The target was an Activator of Hsp90 ATPase homologue 1/2-like C-terminal domain-containing protein from Pseudomonadota.

Target sequence: MTSPSSAFPDGHGARLDAQSIRFERLLPGPIERVWAWLADADKRARWLAGGELPRQPGQTFELHFNHAALTAETAPARYAQYDRPIVARHTLLRCEPPRVLALTWGGGAGEAPSEVLFELSEAGEQVRLVLTHTRLADRAAMLDVAGGWHAHLAVLAGKLAGQAPPPFWTTLAQAEQDYEQRL

Starting minibinder: SLSEKLLARARGRKRVVLQMMKKGEIPKDYEPSAEELEEFKEELKEESDASEEEAEEVVELYRELIREMRAQ

Backbone model:
Amino acid sequence: MTSPSSAFPDGHGARLDAQSIRFERLLPGPIERVWAWLADADKRARWLAGGELPRQPGQTFELHFNHAALTAETAPARYAQYDRPIVARHTLLRCEPPRVLALTWGGGAGEAPSEVLFELSEAGEQVRLVLTHTRLADRAAMLDVAGGWHAHLAVLAGKLAGQAPPPFWTTLAQAEQDYEQRL
Amino acid sequence: SLSEKLLARARGRKRVVLQMMKKGEIPKDYEPSAEELEEFKEELKEESDASEEEAEEVVELYRELIREMRAQ
Repeated sequence: MTSPSSAFPDGHGARLDAQSIRFERLLPGPIERVWAWLADADKRARWLAGGELPRQPGQTFELHFNHAALTAETAPARYAQYDRPIVARHTLLRCEPPRVLALTWGGGAGEAPSEVLFELSEAGEQVRLVLTHTRLADRAAMLDVAGGWHAHLAVLAGKLAGQAPPPFWTTLAQAEQDYEQRL
Repeated sequence: SLSEKLLARARGRKRVVLQMMKKGEIPKDYEPSAEELEEFKEELKEESDASEEEAEEVVELYRELIREMRAQ
């Protein structure tokens, strides 16, 4: 019957299987504009993280997280490390403008990374963004990323619509409560 | 007349604002400020190759869409 890919009534991510969660958002276009907010380090820093993408798949690169640039709120104690800039290493898996961006996520210290896939498509006047996070070890790992993606995607949507972003840590805290019940 | 891509900029922006209002993230009495509208106009010229006149028309359409949304 109705495909789960388009049936999220409130924009929450949905478990696809034991190791994967999927988010969908409808964003103002055009698709090249939305793509720039994934690919351009300066634009991406305004909702997720800075850092230049490398030229070719297979190459490693850094993402530069600075949550203080996204919100005036202080991080909750469990996320206090995010009150300072954090640099993380990633590998580019795919980059096919203006539609596909994929990279590794996490890993390090001997742990296998998970994978994040962004897919953009035109949806009438809007752009459909689908974010799929795969190769998550278990439900706990899925919960660890779900609130963050929910809150970061809310910032992206606000920025694309020229609005002040919602309060990041407040949004994340509510989303985490929601996902404990939904996942 | 305005292209479909330019019309979509105003409609898509309004749709996101409506979603944010429903979540309590934007006040229900929201009206775009003059500064916000000027920034939108500059975006349209830079990102969508709109002429000054086209950008002004899209901005006015956005103002009208927000006004109509609030009247419902």

Every structure and every effect on binding described here was predicted by computation, not measured.

The first mutant, A8→K in the binder's first helix, ranked far lower than the starting design. The alanine had rested against target E125, and with lysine the model could no longer place the binder reliably. Despite the acidic neighbor, the site may have had too little room for a long side chain.

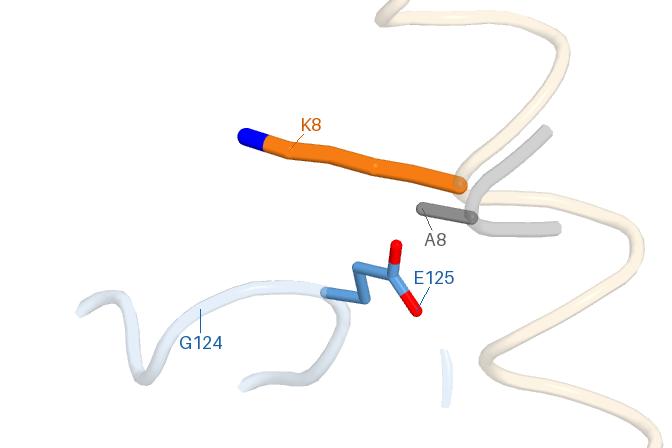
A8→K near target G124 and E125, with the old side chain in gray, the new one in orange and the target's residues in blue. These views use one predicted model apiece and draw its polar contacts as dashes; the text goes by what most predictions agree on, which may be fewer bonds.

R13→N, on the same helix, was predicted to weaken binding greatly. The arginine had lain against target A161 and hydrogen-bonded to its backbone. The mutant had no dependable binding mode, perhaps because asparagine lacks arginine's reach and broad guanidinium tip.

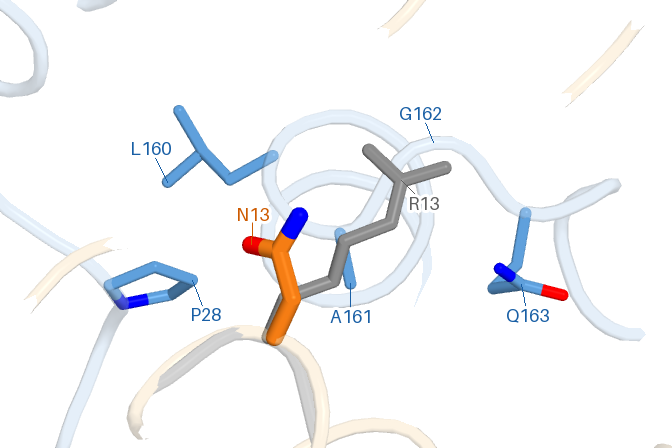
R13→N, overlaid on the earlier pose, with target P28 and L160 to Q163.

With Y62→H in the third helix, predicted affinity fell steeply and the complex became uncertain. The tyrosine had only grazed target Q163, a contact too slight to explain so large a loss.

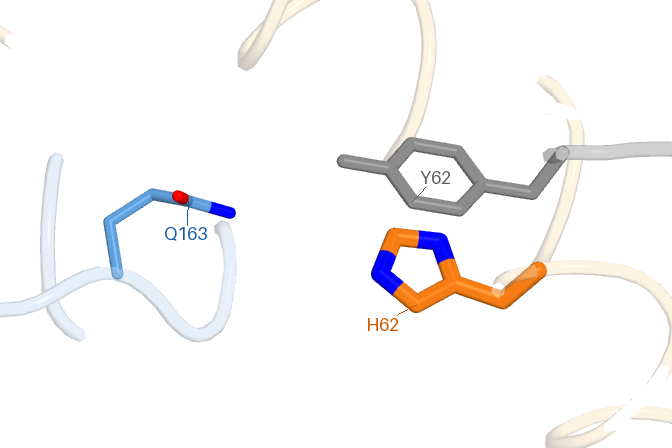
Y62→H beside target Q163.

Y30→Q, in the loop after the first helix, ranked higher and became the incumbent, the design to beat. The tyrosine had both leaned on target Q163 and hydrogen-bonded to it, whereas glutamine kept only the hydrogen bond, suggesting that the ring was dispensable. Elsewhere, binder V16 gained contact with target L27, binder Q19 hydrogen-bonded to target Q126, and binder R9 traded its packing against target R33 for target P30.

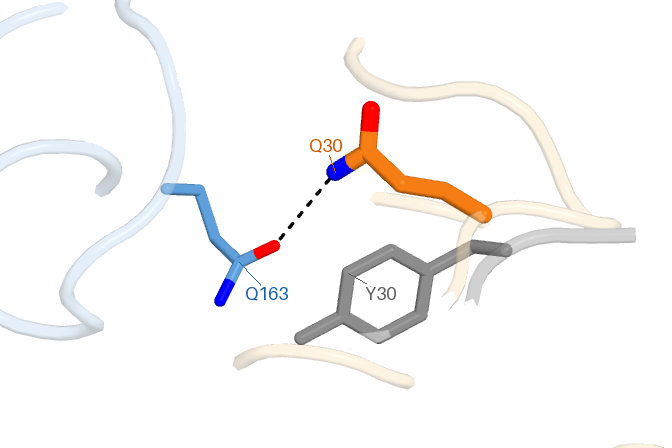
Y30→Q beside target Q163.

The mutation E36→G, in the second helix, brought a large predicted loss. The glutamate had touched target G162 and hydrogen-bonded to Q163. Glycine offers no side chain for either role and tends to loosen helices, which may explain why the model found no convincing complex.

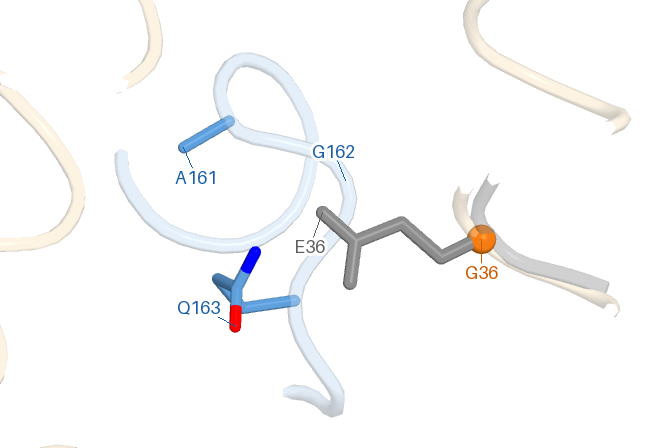
E36→G, overlaid on the earlier pose, with target A161, G162 and Q163.

E36→D also left the binder far less likely to bind, by the model. Aspartate preserved the charge, yet the binder's placement was again unreliable. Being one methylene shorter, it probably could not present its carboxylate to target Q163 as glutamate had.

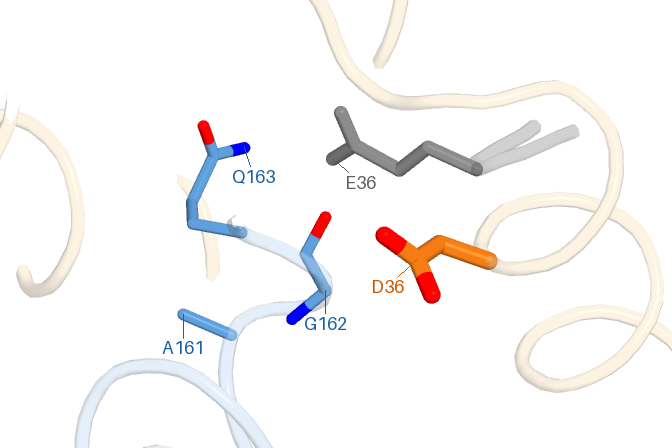
E36→D near target A161, G162 and Q163.

The double mutant G12→A and K23→E ranked far below the incumbent. In the first helix, the glycine had skimmed target P28, E125 and Q126, while the lysine had lain against target D10, close to the like-charged R25. No trustworthy pose emerged. An acid beside target D10 could have been unfavorable, but the two mutations' effects could not be separated.

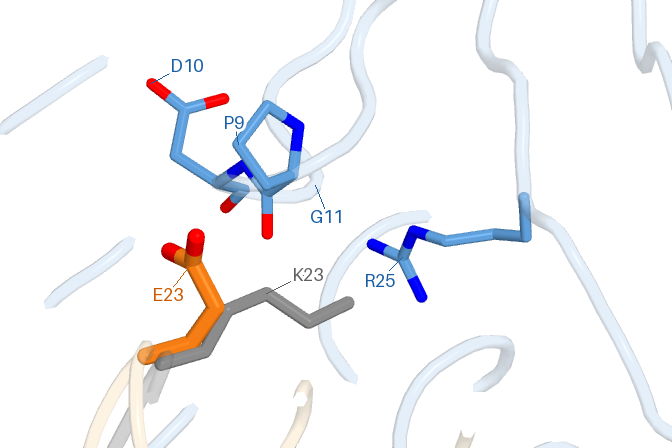
K23→E near target P9, D10, G11 and R25.

Predicted affinity dropped sharply with R15→S. This first-helix arginine had stretched along target Q126 and hydrogen-bonded to it. Serine was presumably too short to cover that surface, and the mutant's position on the target was left unresolved.

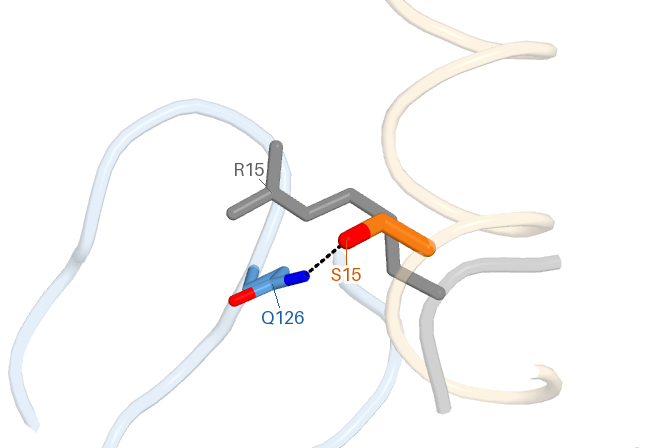
R15→S beside target Q126.

Pairing R15→N with Q19→L produced another large predicted loss. Both original binder residues had hydrogen-bonded to target Q126. Asparagine shortened one side chain and leucine removed the other's polar group, and the model settled on no clear arrangement. The result fitted a need for length at binder position 15, though neither mutation was isolated.

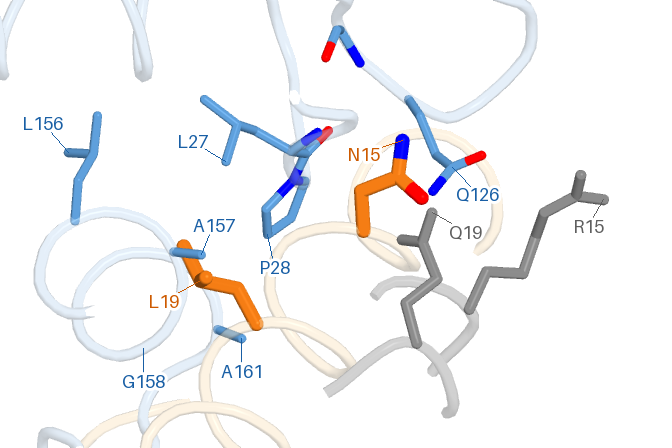
R15→N and Q19→L, overlaid on the earlier pose, with target residues including L27, P28, Q126 and A161.

Together, R11→W and V16→L were predicted to weaken binding severely. The arginine had formed a salt bridge with target E125, and the valine had nestled among target L27, P28 and A161. Tryptophan could not supply the charge, and leucine may have crowded a snug hydrophobic site. Either could account for the lack of a credible pose.

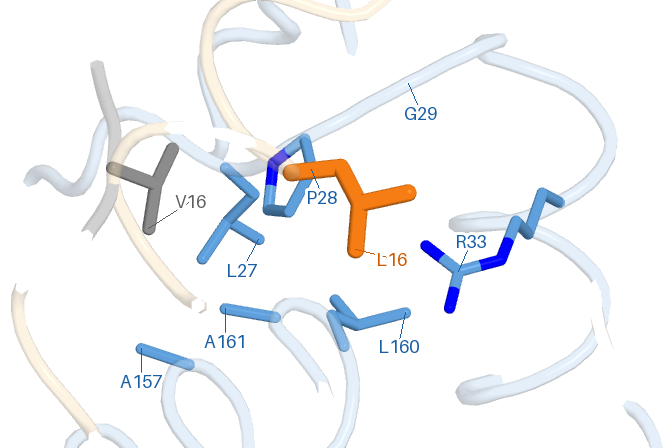
V16→L, overlaid on the earlier pose, with target residues including L27, P28 and A161.

K23→Q was a predicted gain and was carried forward. The lysine's contact with target D10 gave way to glutamine's light touch on target P9 and G11, and a positive charge near target R25 disappeared. Relief of that repulsion plausibly helped, with a neutral residue suiting a spot flanked by both charges. The gain came even though binder Q19 lost its hydrogen bond to target Q126.

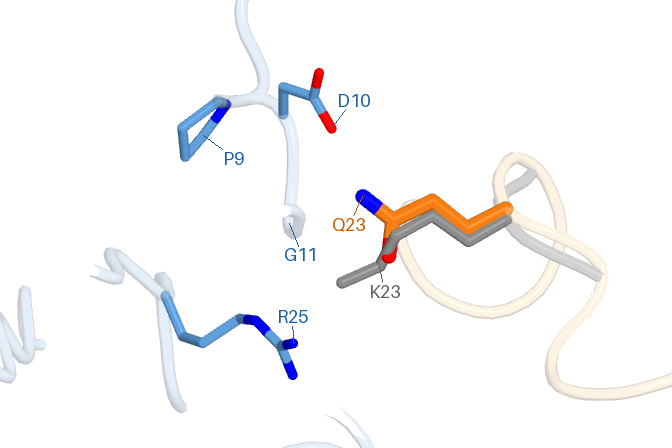
K23→Q near target P9, D10, G11 and R25.

The charge reversal E36→K ranked far lower than the new incumbent. The glutamate's hydrogen bond to target Q163 was at stake again, and lysine, which cannot accept a hydrogen bond, yielded no reliable complex. Taken with glycine and aspartate, this suggested that both glutamate's length and its carboxylate mattered.

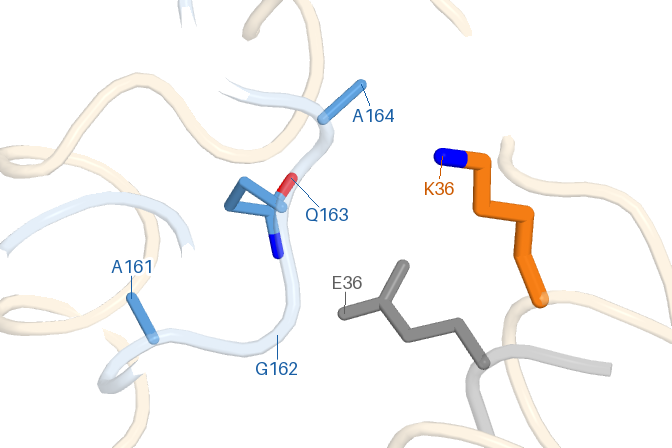
E36→K, overlaid on the earlier pose, with target A161 to A164.

Predicted affinity rose with G12→S, and this mutant became the incumbent. Where glycine had only brushed target E125 and Q126, serine sat against E125 and made a backbone hydrogen bond with Q126. Binder R15 and V16 also gained contact with target F8, and R15 hydrogen-bonded to the backbone of target S6. A small polar side chain seemed to seat the helix better, and the result hinted that added size at position 12 had not alone caused the earlier double mutant's loss.

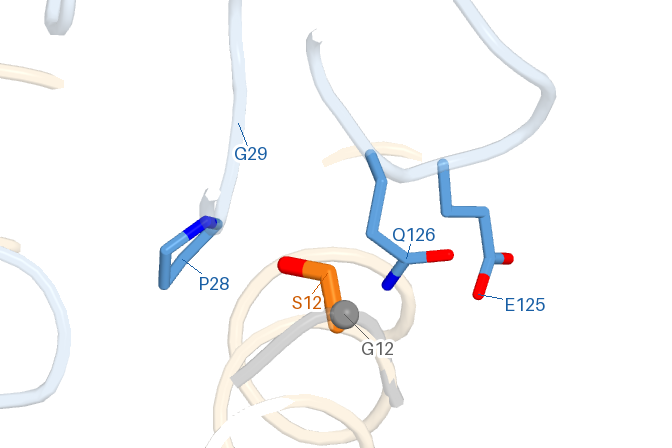
G12→S near target P28, G29, E125 and Q126.

E25→L, in the binder's loop, made binding much less likely, by the model. The glutamate had held no consistent contact, whereas leucine reached target A154, and binder R9 and R13 gained hydrogen bonds to the backbone of target G29 and L160, respectively. However, the bonds from binder S12 to target Q126 and binder R15 to target S6 vanished, as did binder V16's contact with target F8. Binder R13 also drew near the like-charged target R33. The new hydrophobic contact apparently came at the cost of shifting the first helix.

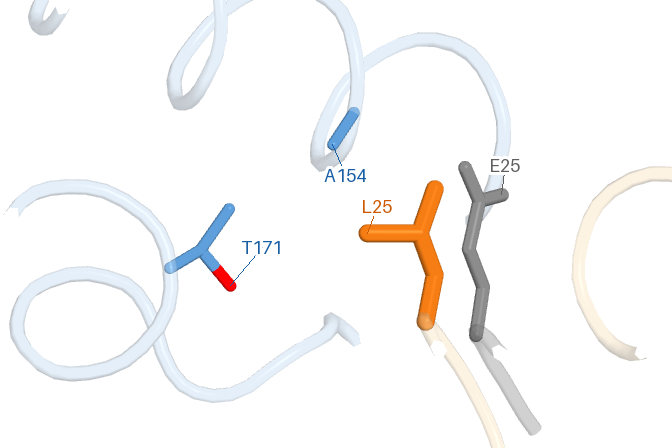
E25→L near target A154 and T171.

The conservative mutation R13→K gave a large predicted loss. The arginine had still been resting on target A161 and bonding to its backbone, and lysine left the complex poorly defined. Positive charge alone therefore seemed insufficient without the flat guanidinium group.

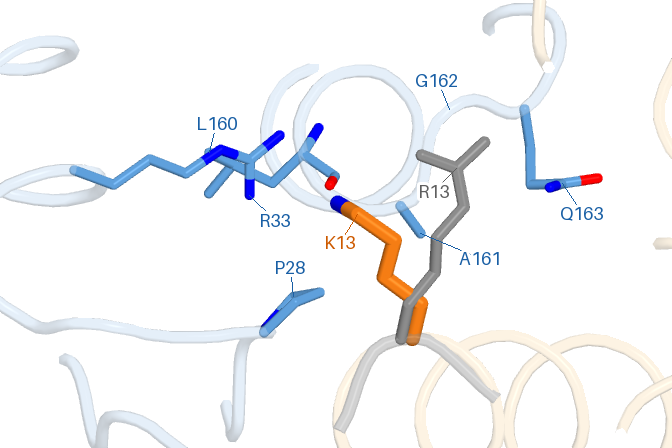
R13→K, overlaid on the earlier pose, with target P28, R33 and L160 to Q163.

Combining R9→Q and K22→E in the first helix was predicted to strengthen binding, and both were kept. The arginine had touched target P30 near the like-charged R33, while glutamine made no lasting contact. At position 22, a lysine with no regular partner became a glutamate lying against target F8. Reduced repulsion or the new packing may have helped, but neither was tested alone.

Binder S12 and R13 also gained contact with target P28, although R13 now lay near target R33. Binder R13 lost its hydrogen bond to target A161, and binder R15 lost those to target S6 and Q126, so these bonds were evidently not the whole value of the two arginines.

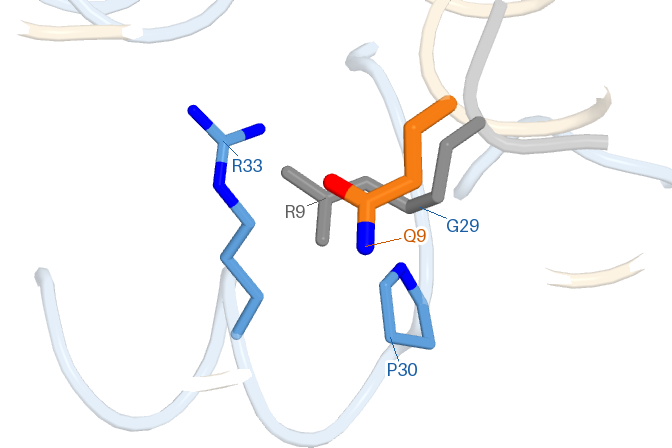
R9→Q near target G29, P30 and R33.

With R13→V, the design ranked far lower. The arginine had spanned target P28 and A161, and although valine removed a positive charge near target R33, no firm binding mode remained. As with asparagine and lysine, the likeliest deficit was arginine's particular length and shape.

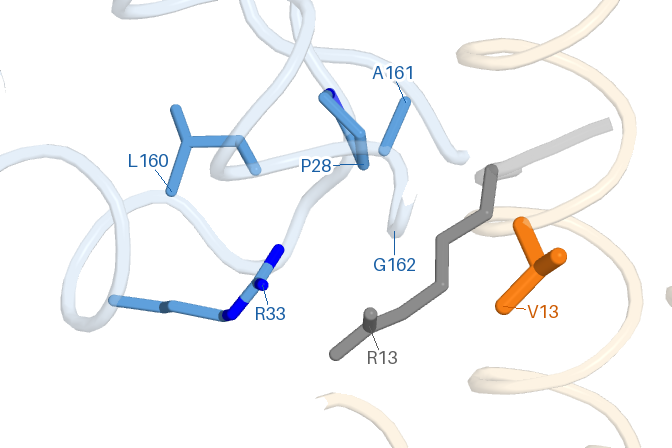
R13→V, overlaid on the earlier pose, with target P28, R33, L160, A161 and G162.

The best design overall carried R9→Q, G12→S, K22→E, K23→Q and Y30→Q. It ranked far higher than the starting design, and its interface was modelled with confidence.

Final sequence: SLSEKLLAQARSRKRVVLQMMEQGEIPKDQEPSAEELEEFKEELKEESDASEEEAEEVVELYRELIREMRAQ

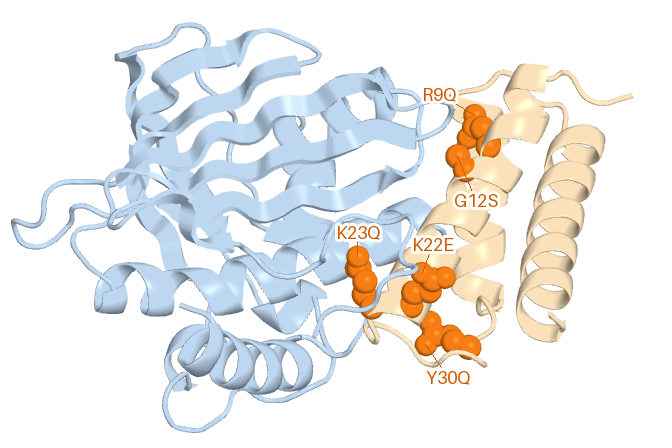
The whole final complex, with the target in pale blue, the binder in pale orange and side chains that differ from the start as orange spheres.

The predictions favored a binder whose first helix lay closely along target P28, E125, Q126 and A161. Small residues suited the closest approaches, with alanine at binder position 8 and serine at 12. Long arginines were preferred at 13, across target P28 and A161, and at 15, against target F8 and Q126. Binder R11 paired with target E125 and binder V16 filled the hydrophobic patch at L27, P28 and A161, though these two were only changed together. Binder L18, Q19 and E22 added to the cover over target F8.

Target Q163 was the other focus, where the predictions favored polar partners of the right reach: binder Q30, E36 and Y62 all hydrogen-bonded to it in the final model. Around the edges, acidic binder residues E25, E39, E43 and E47 formed salt bridges with target R25, R46, R33 and K43, respectively, though the last three binder positions were never varied. Neutral glutamine was favored at binder position 23 and, as part of a pair, at 9. The changes to avoid, by the model, were lysine at 8, short side chains at 15, leucine at 25, histidine at 62, and replacement of R13 or E36, even by a residue of the same charge.